# Antibody mutations at the surface of a Pseudomonadota helicase

The target was a helicase from Pseudomonadota, possibly a single domain of it.

Target sequence: MLKFKFLLWALAQMLQRKIKHSPDCAQYVGAKRLLFQIRTASGAGRHYVIENGAIQSFAGLSPNAQFTLSFTNAAKGFSILSAKDAQAAFIRGVGSKDLTISGDFREVMWFQGLTAFLQPPKIVSPYDRTAF

Starting antibody Fv, numbered sequentially along each chain: VH: EVKLQESGPSLVKPSQTLSLTCSVTGDSIKYGGWSWIRQFPGNRLEYMGFVDYDGDTYYNPSLKSRISITRDTSKNQYYLDLNSVTTEDTAVYYCANGGLDYWGQGTTVTVSS VL: DIELTQSPATLSVTPGNSVSISCRASQSVEFIYFLAMLFWYQQKSHESPRLLIKYGSDLESGIPSRFSGSGSGTDFTLSINSVETEDLAVYFCQQGLSYNKTFGGGTKLEIK

Computed backbone of the complex, before any changes:
Amino acid sequence: MLKFKFLLWALAQMLQRKIKHSPDCAQYVGAKRLLFQIRTASGAGRHYVIENGAIQSFAGLSPNAQFTLSFTNAAKGFSILSAKDAQAAFIRGVGSKDLTISGDFREVMWFQGLTAFLQPPKIVSPYDRTAF
Amino acid sequence: EVKLQESGPSLVKPSQTLSLTCSVTGDSIKYGGWSWIRQFPGNRLEYMGFVDYDGDTYYNPSLKSRISITRDTSKNQYYLDLNSVTTEDTAVYYCANGGLDYWGQGTTVTVSS
Amino acid sequence: DIELTQSPATLSVTPGNSVSISCRASQSVEFIYFLAMLFWYQQKSHESPRLLIKYGSDLESGIPSRFSGSGSGTDFTLSINSVETEDLAVYFCQQGLSYNKTFGGGTKLEIK
């Protein structure tokens, strides 16, 4: 539980710091307005507000969240959210039902794009035909 | 602006319980973590623990058997109880938010017969 | 516990000169994605600590730009460029990676 709560708090700090220090991240966020939340099935969680080129977070849940990421428990939430390949971890988590996503999936996809800024650039091999 | 203010006795006898109150204004304590820190003579700072937004508590292991941090969200206050004090507990006691970016003024507590 | 060792314990400096204060952690204080959970505080006589630097290098709002932080992993530095007489204080580093937060022993900056 403590590691998960710490990660949920730290997520906003890491993203805000990335927005401040990466022009590409700041441009991606732009004028976006979004309220979302991340929780466990038992109710521990945090909600997040993106507006005015910044992200803030607040302890607890909001009835106005545009999407919710819900994990079966804190250990599963920490494992999925801290995974090196976030997209693969989210797909596996949904498939195993360790992660339930509700609300506006277009905003979920936008958020996954934002979290990609926290990950190191993929190593591009000479045999890889996709580069970003 | 978040403001924190410590209150409580300045003198406590050995073996008694030290009880302090932190009054918080400018934010609700049900939305975040709230800490106690103390500073000994000679400047050494020691983090004592915190109470989180859901009432969960986390304590410095060296104090675990003697410390209790509680809160009353209706009064927007949280509390420190330190049992069985000795002269080695003489310090300035601070309350602070979970990120330690807002601190109270501190209150000096002397443990003496 | 993560031990923080500050050096030097005391500095004496003439106004206008620059100083650096070292903080070394017994283990890395970096969380995932290179977030350094390392903070610097200033404490003037009879005052509570004041946050100067977050995350190893991020200047807190309202803090003069002559203060800066650098470093990563286990080795961090607070720098004060062109020290002013008002900078007379004790400076502490603090790690927030563990729930049992710890502070360095402090560095007393004397102005002369």

All structures and binding outcomes described here were computed rather than measured.

## The heavy-chain loops

The first mutant, heavy-chain Gly99→Thr, was a better predicted binder than the starting antibody and became the current lead. Glycine at this CDR-H3 position had made no consistent contact, whereas threonine rested against the target's Trp9. A small branched side chain probably supplied packing against the indole ring that glycine could not.

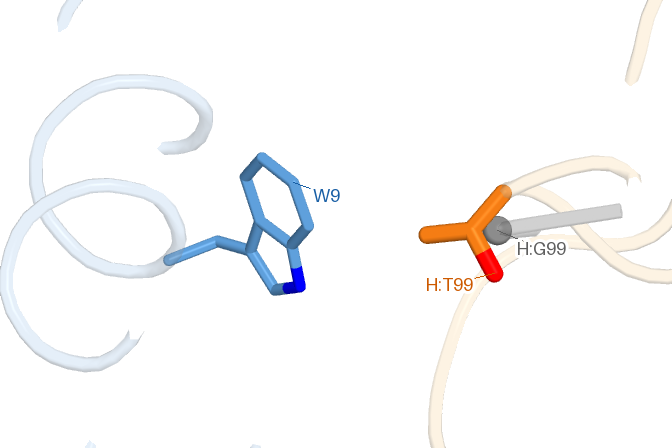
Heavy-chain Gly99→Thr beside target Trp9, with the old side chain in gray, the new one in orange and target residues in blue. Throughout, dashed lines are the polar contacts of just the one model drawn; the description keeps to bonds found in a majority of the models.

Combining heavy-chain Tyr53→Leu with Thr99→Leu gave a far poorer predicted binder, and the current lead was kept. The antibody adopted a different pose. In CDR-H2, Tyr53 had lain against target Lys5 and Ala59, but leucine only grazed Trp9, Arg46 and Ser57. Heavy-chain Leu99, meanwhile, left Trp9 for target Gln13 and Met14. Either the lost ring or the added bulk in CDR-H3 could have displaced the antibody.

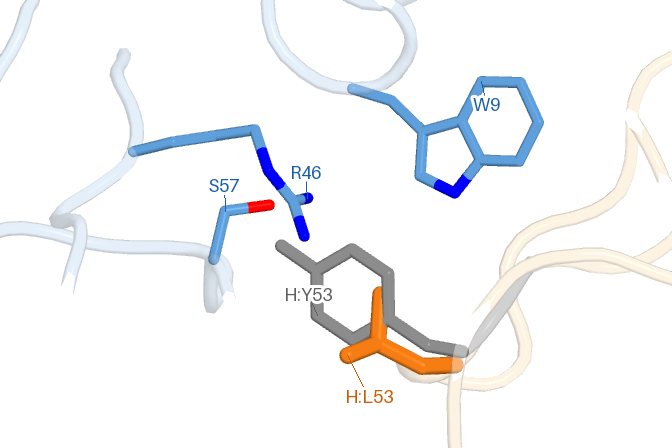
Heavy-chain Tyr53→Leu with target Trp9, Arg46 and Ser57, the earlier antibody superposed on the mutant's pose.

## CDR-L1 and the acidic residues of CDR-H2

Light-chain Ile32→Phe was a much poorer predicted binder and was discarded. The isoleucine, in CDR-L1, had contacted target Met14 and Ser82, while the mutant could not be placed reliably on the target. The larger, rigid ring may have been hard to accommodate in the loop as it then stood.

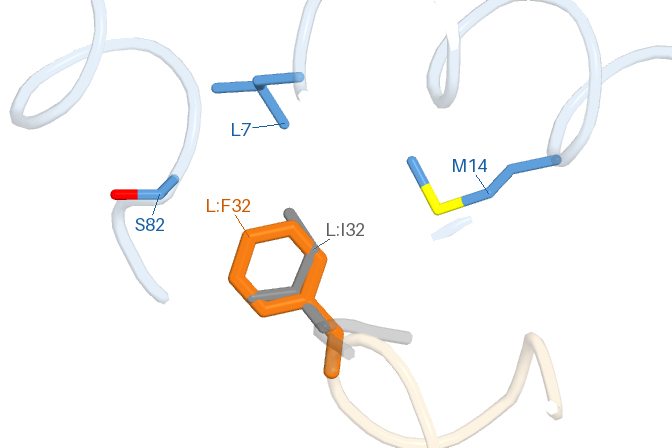
Light-chain Ile32→Phe with target Leu7, Met14 and Ser82.

Light-chain Tyr33→Asp and Phe34→Leu together produced a better predicted binder, and both were carried forward. Tyr33 had contacted target Met14, Leu118 and Gln119, hydrogen-bonding to the last, whereas aspartate made no lasting contact. At position 34, phenylalanine had only brushed target Arg17, but leucine settled against Met14. Light-chain Leu35 also reached target Ala10, while Ile32 lost Ser82. The loop appeared to repack around the helix bearing Ala10 and Met14, a nonpolar surface suited to leucine, although neither mutation could be credited alone.

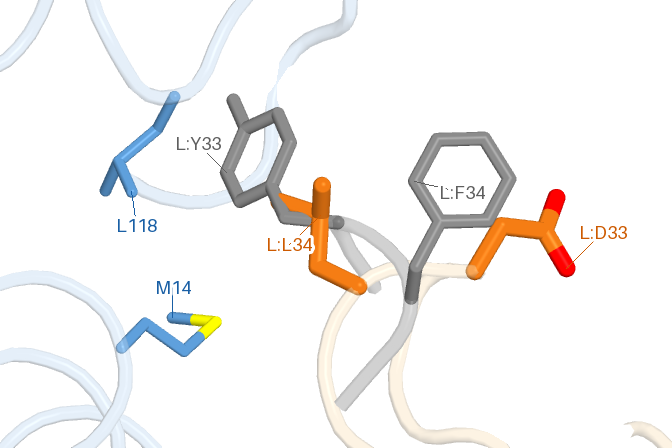
Light-chain Tyr33→Asp and Phe34→Leu with target Met14 and Leu118, the earlier antibody superposed on the mutant's pose.

The mutant carrying heavy-chain Asp52→Val and light-chain Ile32→Met was a poorer predicted binder than the current lead and was set aside. Valine could not replace the aspartate's salt bridge to target Lys5, and methionine lay against target Ser82 rather than Met14. Other contacts shifted, including a new hydrogen bond from light-chain Asp58 to target His21, but the gains apparently did not offset the losses.

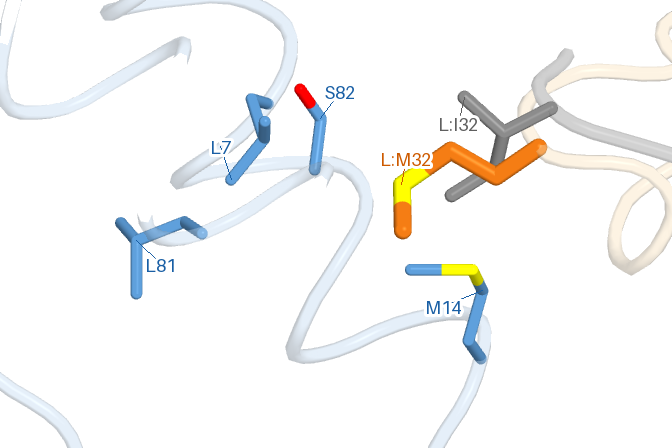
Light-chain Ile32→Met with target Leu7, Met14, Leu81 and Ser82.

A far poorer predicted binder resulted from heavy-chain Asp54→Pro with light-chain Phe31→Lys, and neither was retained. Asp54 had formed a salt bridge with target Lys5, and Phe31 had covered target Phe6, Leu7, Ala10, Met14 and Phe78. The mutant had no dependable pose. Proline removed a charge and constrained the backbone, while lysine brought a charge to a hydrophobic patch, so either could have been responsible.

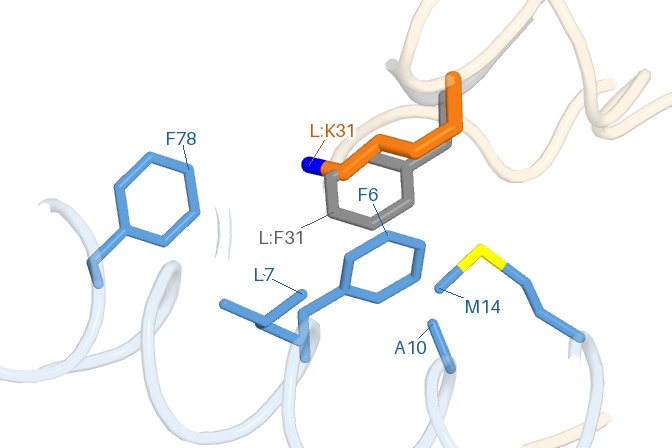
Light-chain Phe31→Lys with target Phe6, Leu7, Ala10, Met14 and Phe78, the mutant superposed on the earlier pose.

## Charged and aromatic contacts across both chains

In CDR-L2, light-chain Tyr55→Ser and Asp58→Asn made the antibody a much poorer predicted binder, leaving the current lead unchanged. Tyr55 had stretched along target Trp9, Gln13 and Arg17 and hydrogen-bonded to Gln13, while Asp58 had formed a salt bridge with Arg17. Serine lacks the ring's reach and asparagine the charge, and their joint introduction plausibly explained why no convincing complex emerged.

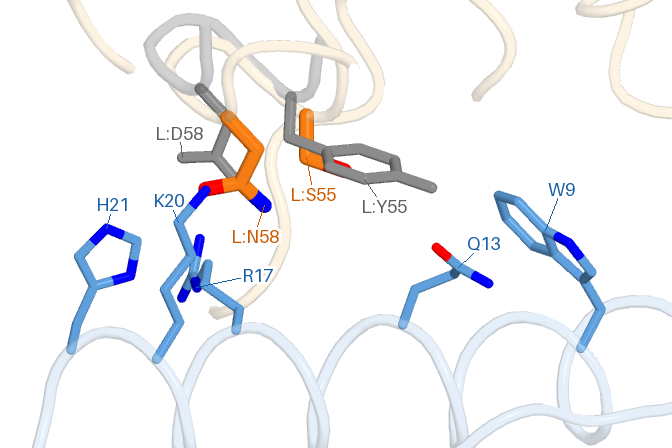
Light-chain Tyr55→Ser and Asp58→Asn with target Trp9, Gln13, Arg17, Lys20 and His21.

Heavy-chain Asp54→Glu paired with light-chain Ile32→Pro was also a far poorer predicted binder and was dropped. The mutant's position on the target was uncertain. Glutamate preserved the charge that had paired with target Lys5, but on a longer side chain. Proline replaced a residue in contact with target Met14 and may have distorted CDR-L1, so the result did not establish that glutamate itself was unsuitable.

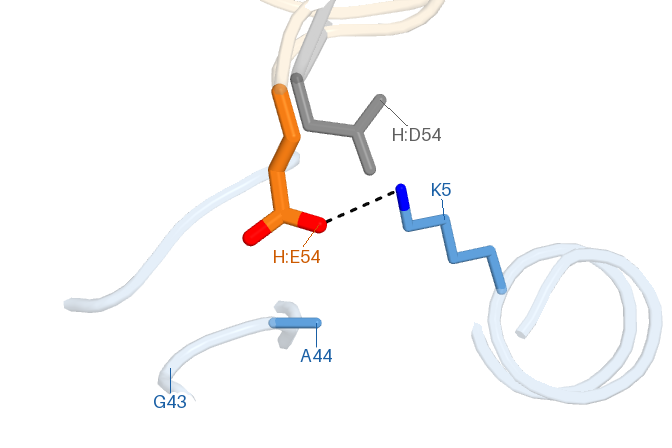
Heavy-chain Asp54→Glu with target Lys5, Gly43 and Ala44.

With light-chain Phe31→Thr and Tyr99→Leu, the antibody was a much poorer predicted binder, and the current lead stood. Threonine was probably too small and polar to cover the hydrophobic patch beneath Phe31, and leucine removed the CDR-L3 ring that had rested on target Leu2. No reliable pose was available to distinguish these effects.

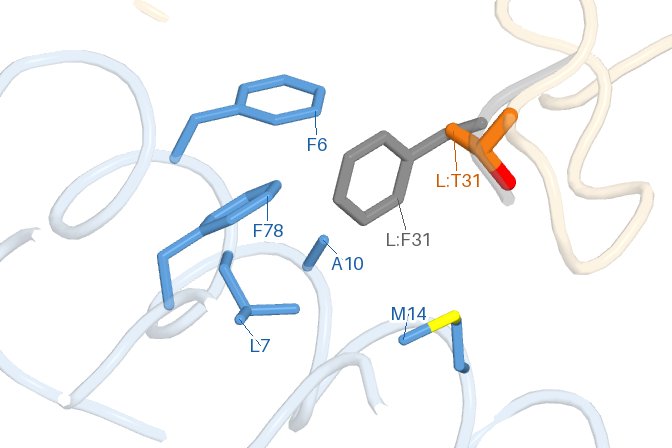
Light-chain Phe31→Thr with target Phe6, Leu7, Ala10, Met14 and Phe78, the mutant superposed on the earlier pose.

## The surface around target Met14

Heavy-chain Asp56→Ala with light-chain Leu34→Ala yielded a poorer predicted binder and was not pursued. Asp56 had formed a salt bridge with target Lys5, and Leu34 had pressed against target Met14, but each alanine scarcely reached the former partner. Light-chain Leu35 also lost target Ala10. The decline was consistent with the loss of charge pairing, nonpolar packing or both.

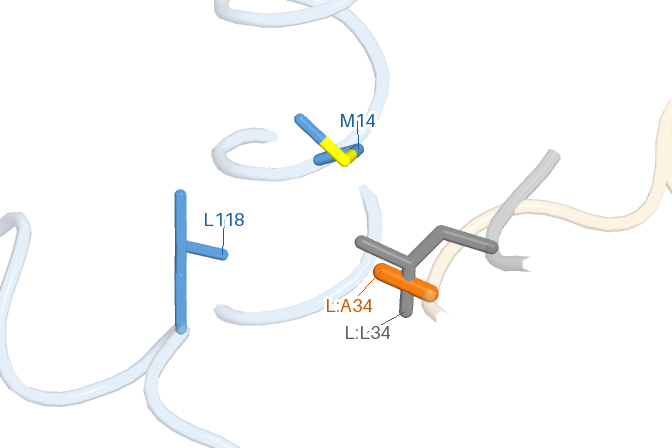
Light-chain Leu34→Ala with target Met14 and Leu118.

Light-chain Ile32→Phe, now made alongside Asp33 and Leu34, was a poorer predicted binder than the current lead and was not kept. This time a pose was obtained, with the ring against target Phe78 and Ser82 instead of Met14. Light-chain Phe31 lost Phe78, light-chain Leu35 lost Ala10, and heavy-chain Tyr58 lost Leu2. The ring seemed to gain its contacts at the expense of existing ones.

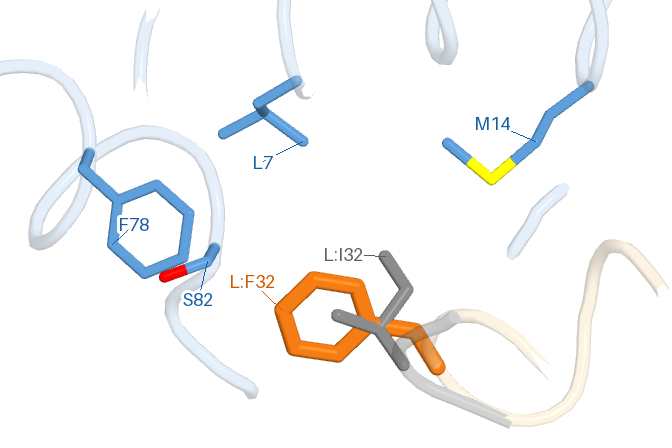
Light-chain Ile32→Phe with target Leu7, Met14, Phe78 and Ser82.

The single mutation light-chain Leu35→Gly gave a far poorer predicted binder, so leucine remained. It had lain against target Ala10 and Met14, and without it the complex could not be modelled with confidence. Glycine probably both left a gap against the helix and made the loop more flexible.

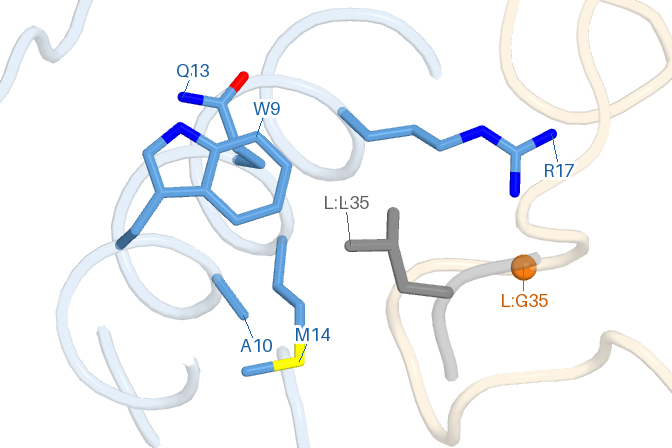
Light-chain Leu35→Gly with target Trp9, Ala10, Gln13, Met14 and Arg17.

Light-chain Ile32→Gly was likewise a much poorer predicted binder and was rejected. Contact between this position and target Met14 disappeared, as did those of light-chain Phe31 with target Phe78 and heavy-chain Tyr58 with target Leu2. Light-chain Tyr99 gained contact with target Phe6 and a hydrogen bond to the Leu2 backbone, without rescuing the mutant. A side chain at position 32 may have helped to shape the loop as well as to cover the target.

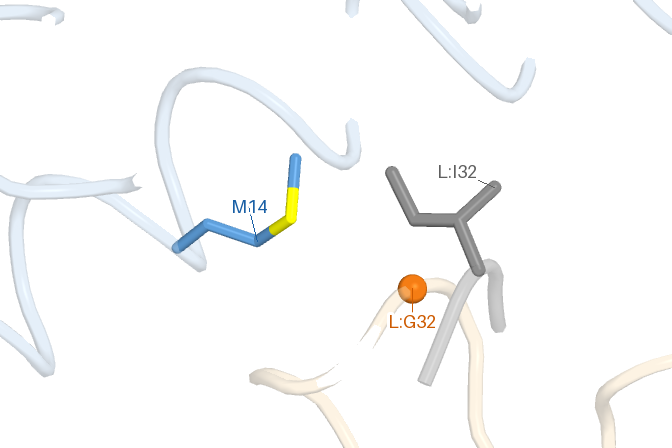
Light-chain Ile32→Gly with target Met14.

## The target's N-terminal helix

Heavy-chain Tyr31→Ser together with light-chain Tyr99→Phe gave a better predicted binder, which became the current lead. In CDR-H1, tyrosine and serine alike made only marginal contact with target Ala59. In CDR-L3, tyrosine had contacted only target Leu2, whereas phenylalanine extended to Lys3 and Phe6 as well. Heavy-chain Phe50 replaced Tyr58 against Leu2, and light-chain Leu35 lost target Ala10. Removing the hydroxyl may have let the ring sit closer to this largely nonpolar surface, though a contribution from the serine could not be excluded.

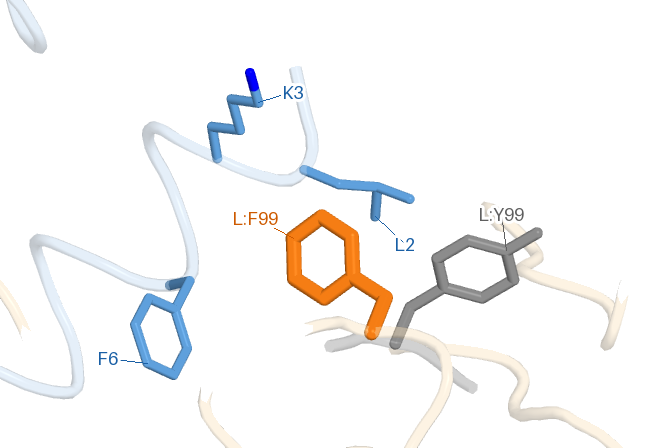
Light-chain Tyr99→Phe with target Leu2, Lys3 and Phe6.

The mutant with heavy-chain Gly32→Asn and light-chain Phe99→Leu was a poorer predicted binder, and the current lead was retained. Neither glycine nor asparagine engaged the target consistently. Leucine kept only a faint contact with target Leu2 and none with Lys3 or Phe6, although heavy-chain Asp54 gained packing against target Lys5. This suggested that light-chain position 99 needed the breadth of a ring, but an indirect effect of the asparagine remained possible.

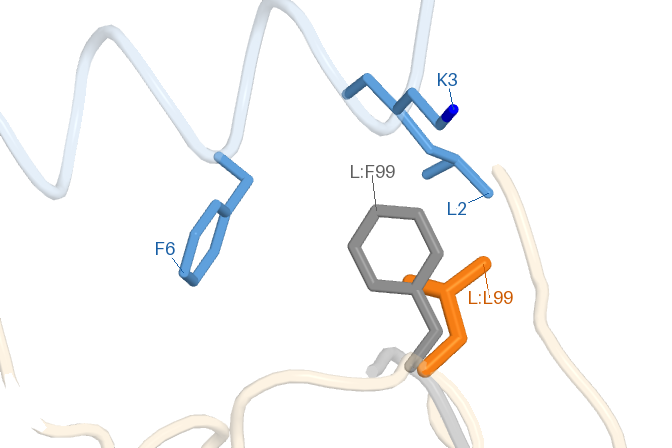
Light-chain Phe99→Leu with target Leu2, Lys3 and Phe6.

Light-chain Phe31→Tyr with Ile32→Phe was a comparable predicted binder and did not displace the current lead. Tyrosine preserved the contacts with target Phe6, Leu7, Ala10 and Met14. Phe32 again contacted target Ser82 rather than Met14, and light-chain Leu35 reached target Arg17. The contacts did not explain why Phe32 was tolerated here, but its effect seemed to depend on the surrounding sequence.

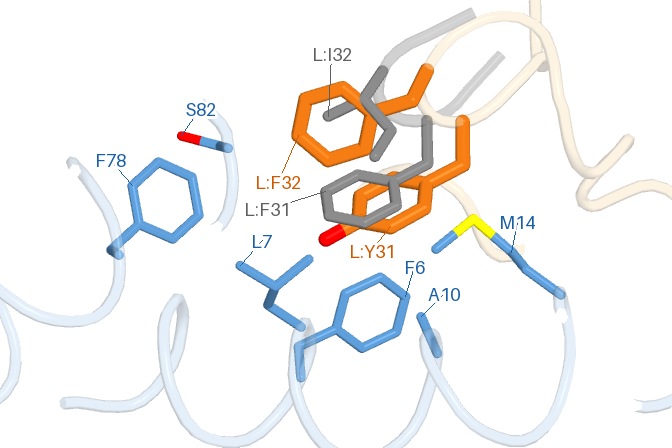
Light-chain Phe31→Tyr and Ile32→Phe with target Phe6, Leu7, Ala10, Met14, Phe78 and Ser82.

## The interface as a whole

The best design carried heavy-chain Tyr31→Ser and Gly99→Thr with light-chain Tyr33→Asp, Phe34→Leu and Tyr99→Phe. It was a far better predicted binder than the starting antibody, and its interface was modelled with confidence.

Final sequence: VH: EVKLQESGPSLVKPSQTLSLTCSVTGDSIKSGGWSWIRQFPGNRLEYMGFVDYDGDTYYNPSLKSRISITRDTSKNQYYLDLNSVTTEDTAVYYCANGTLDYWGQGTTVTVSS VL: DIELTQSPATLSVTPGNSVSISCRASQSVEFIDLLAMLFWYQQKSHESPRLLIKYGSDLESGIPSRFSGSGSGTDFTLSINSVETEDLAVYFCQQGLSFNKTFGGGTKLEIK

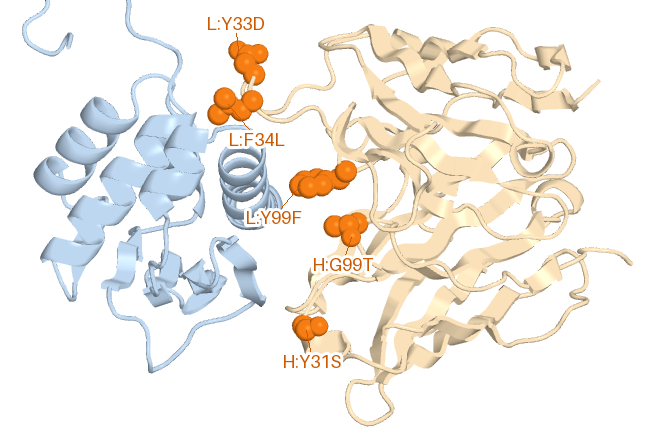
The final complex, with the target in pale blue, the antibody in pale orange and side chains that differ from the start as orange spheres.

The predictions favored a binder that covered the nonpolar face of the target's N-terminal helix and met its basic residues with acids. Aromatic rings suited light-chain position 31, over target Phe6, Leu7 and Ala10, and light-chain position 99, where phenylalanine spanned Leu2, Lys3 and Phe6. Target Met14 was best served by aliphatic side chains at light-chain positions 32, 34 and 35, and Trp9 by a small threonine at heavy-chain position 99, with light-chain Met37 alongside.

Among polar contacts, the predictions favored keeping heavy-chain Asp52, Asp54 and Asp56 around target Lys5, with Tyr53 beside them, and light-chain Tyr55 and Asp58 against target Gln13 and Arg17. Much of this evidence came from paired mutations. The clearest change to avoid was glycine at light-chain position 32 or 35, and phenylalanine at 32 was at best neutral. Mutants that neutralized the aspartates, introduced proline into the contacting loops or replaced contacting rings with non-aromatic side chains were all poorer predicted binders, except where light-chain Tyr33 and Phe34 were exchanged together.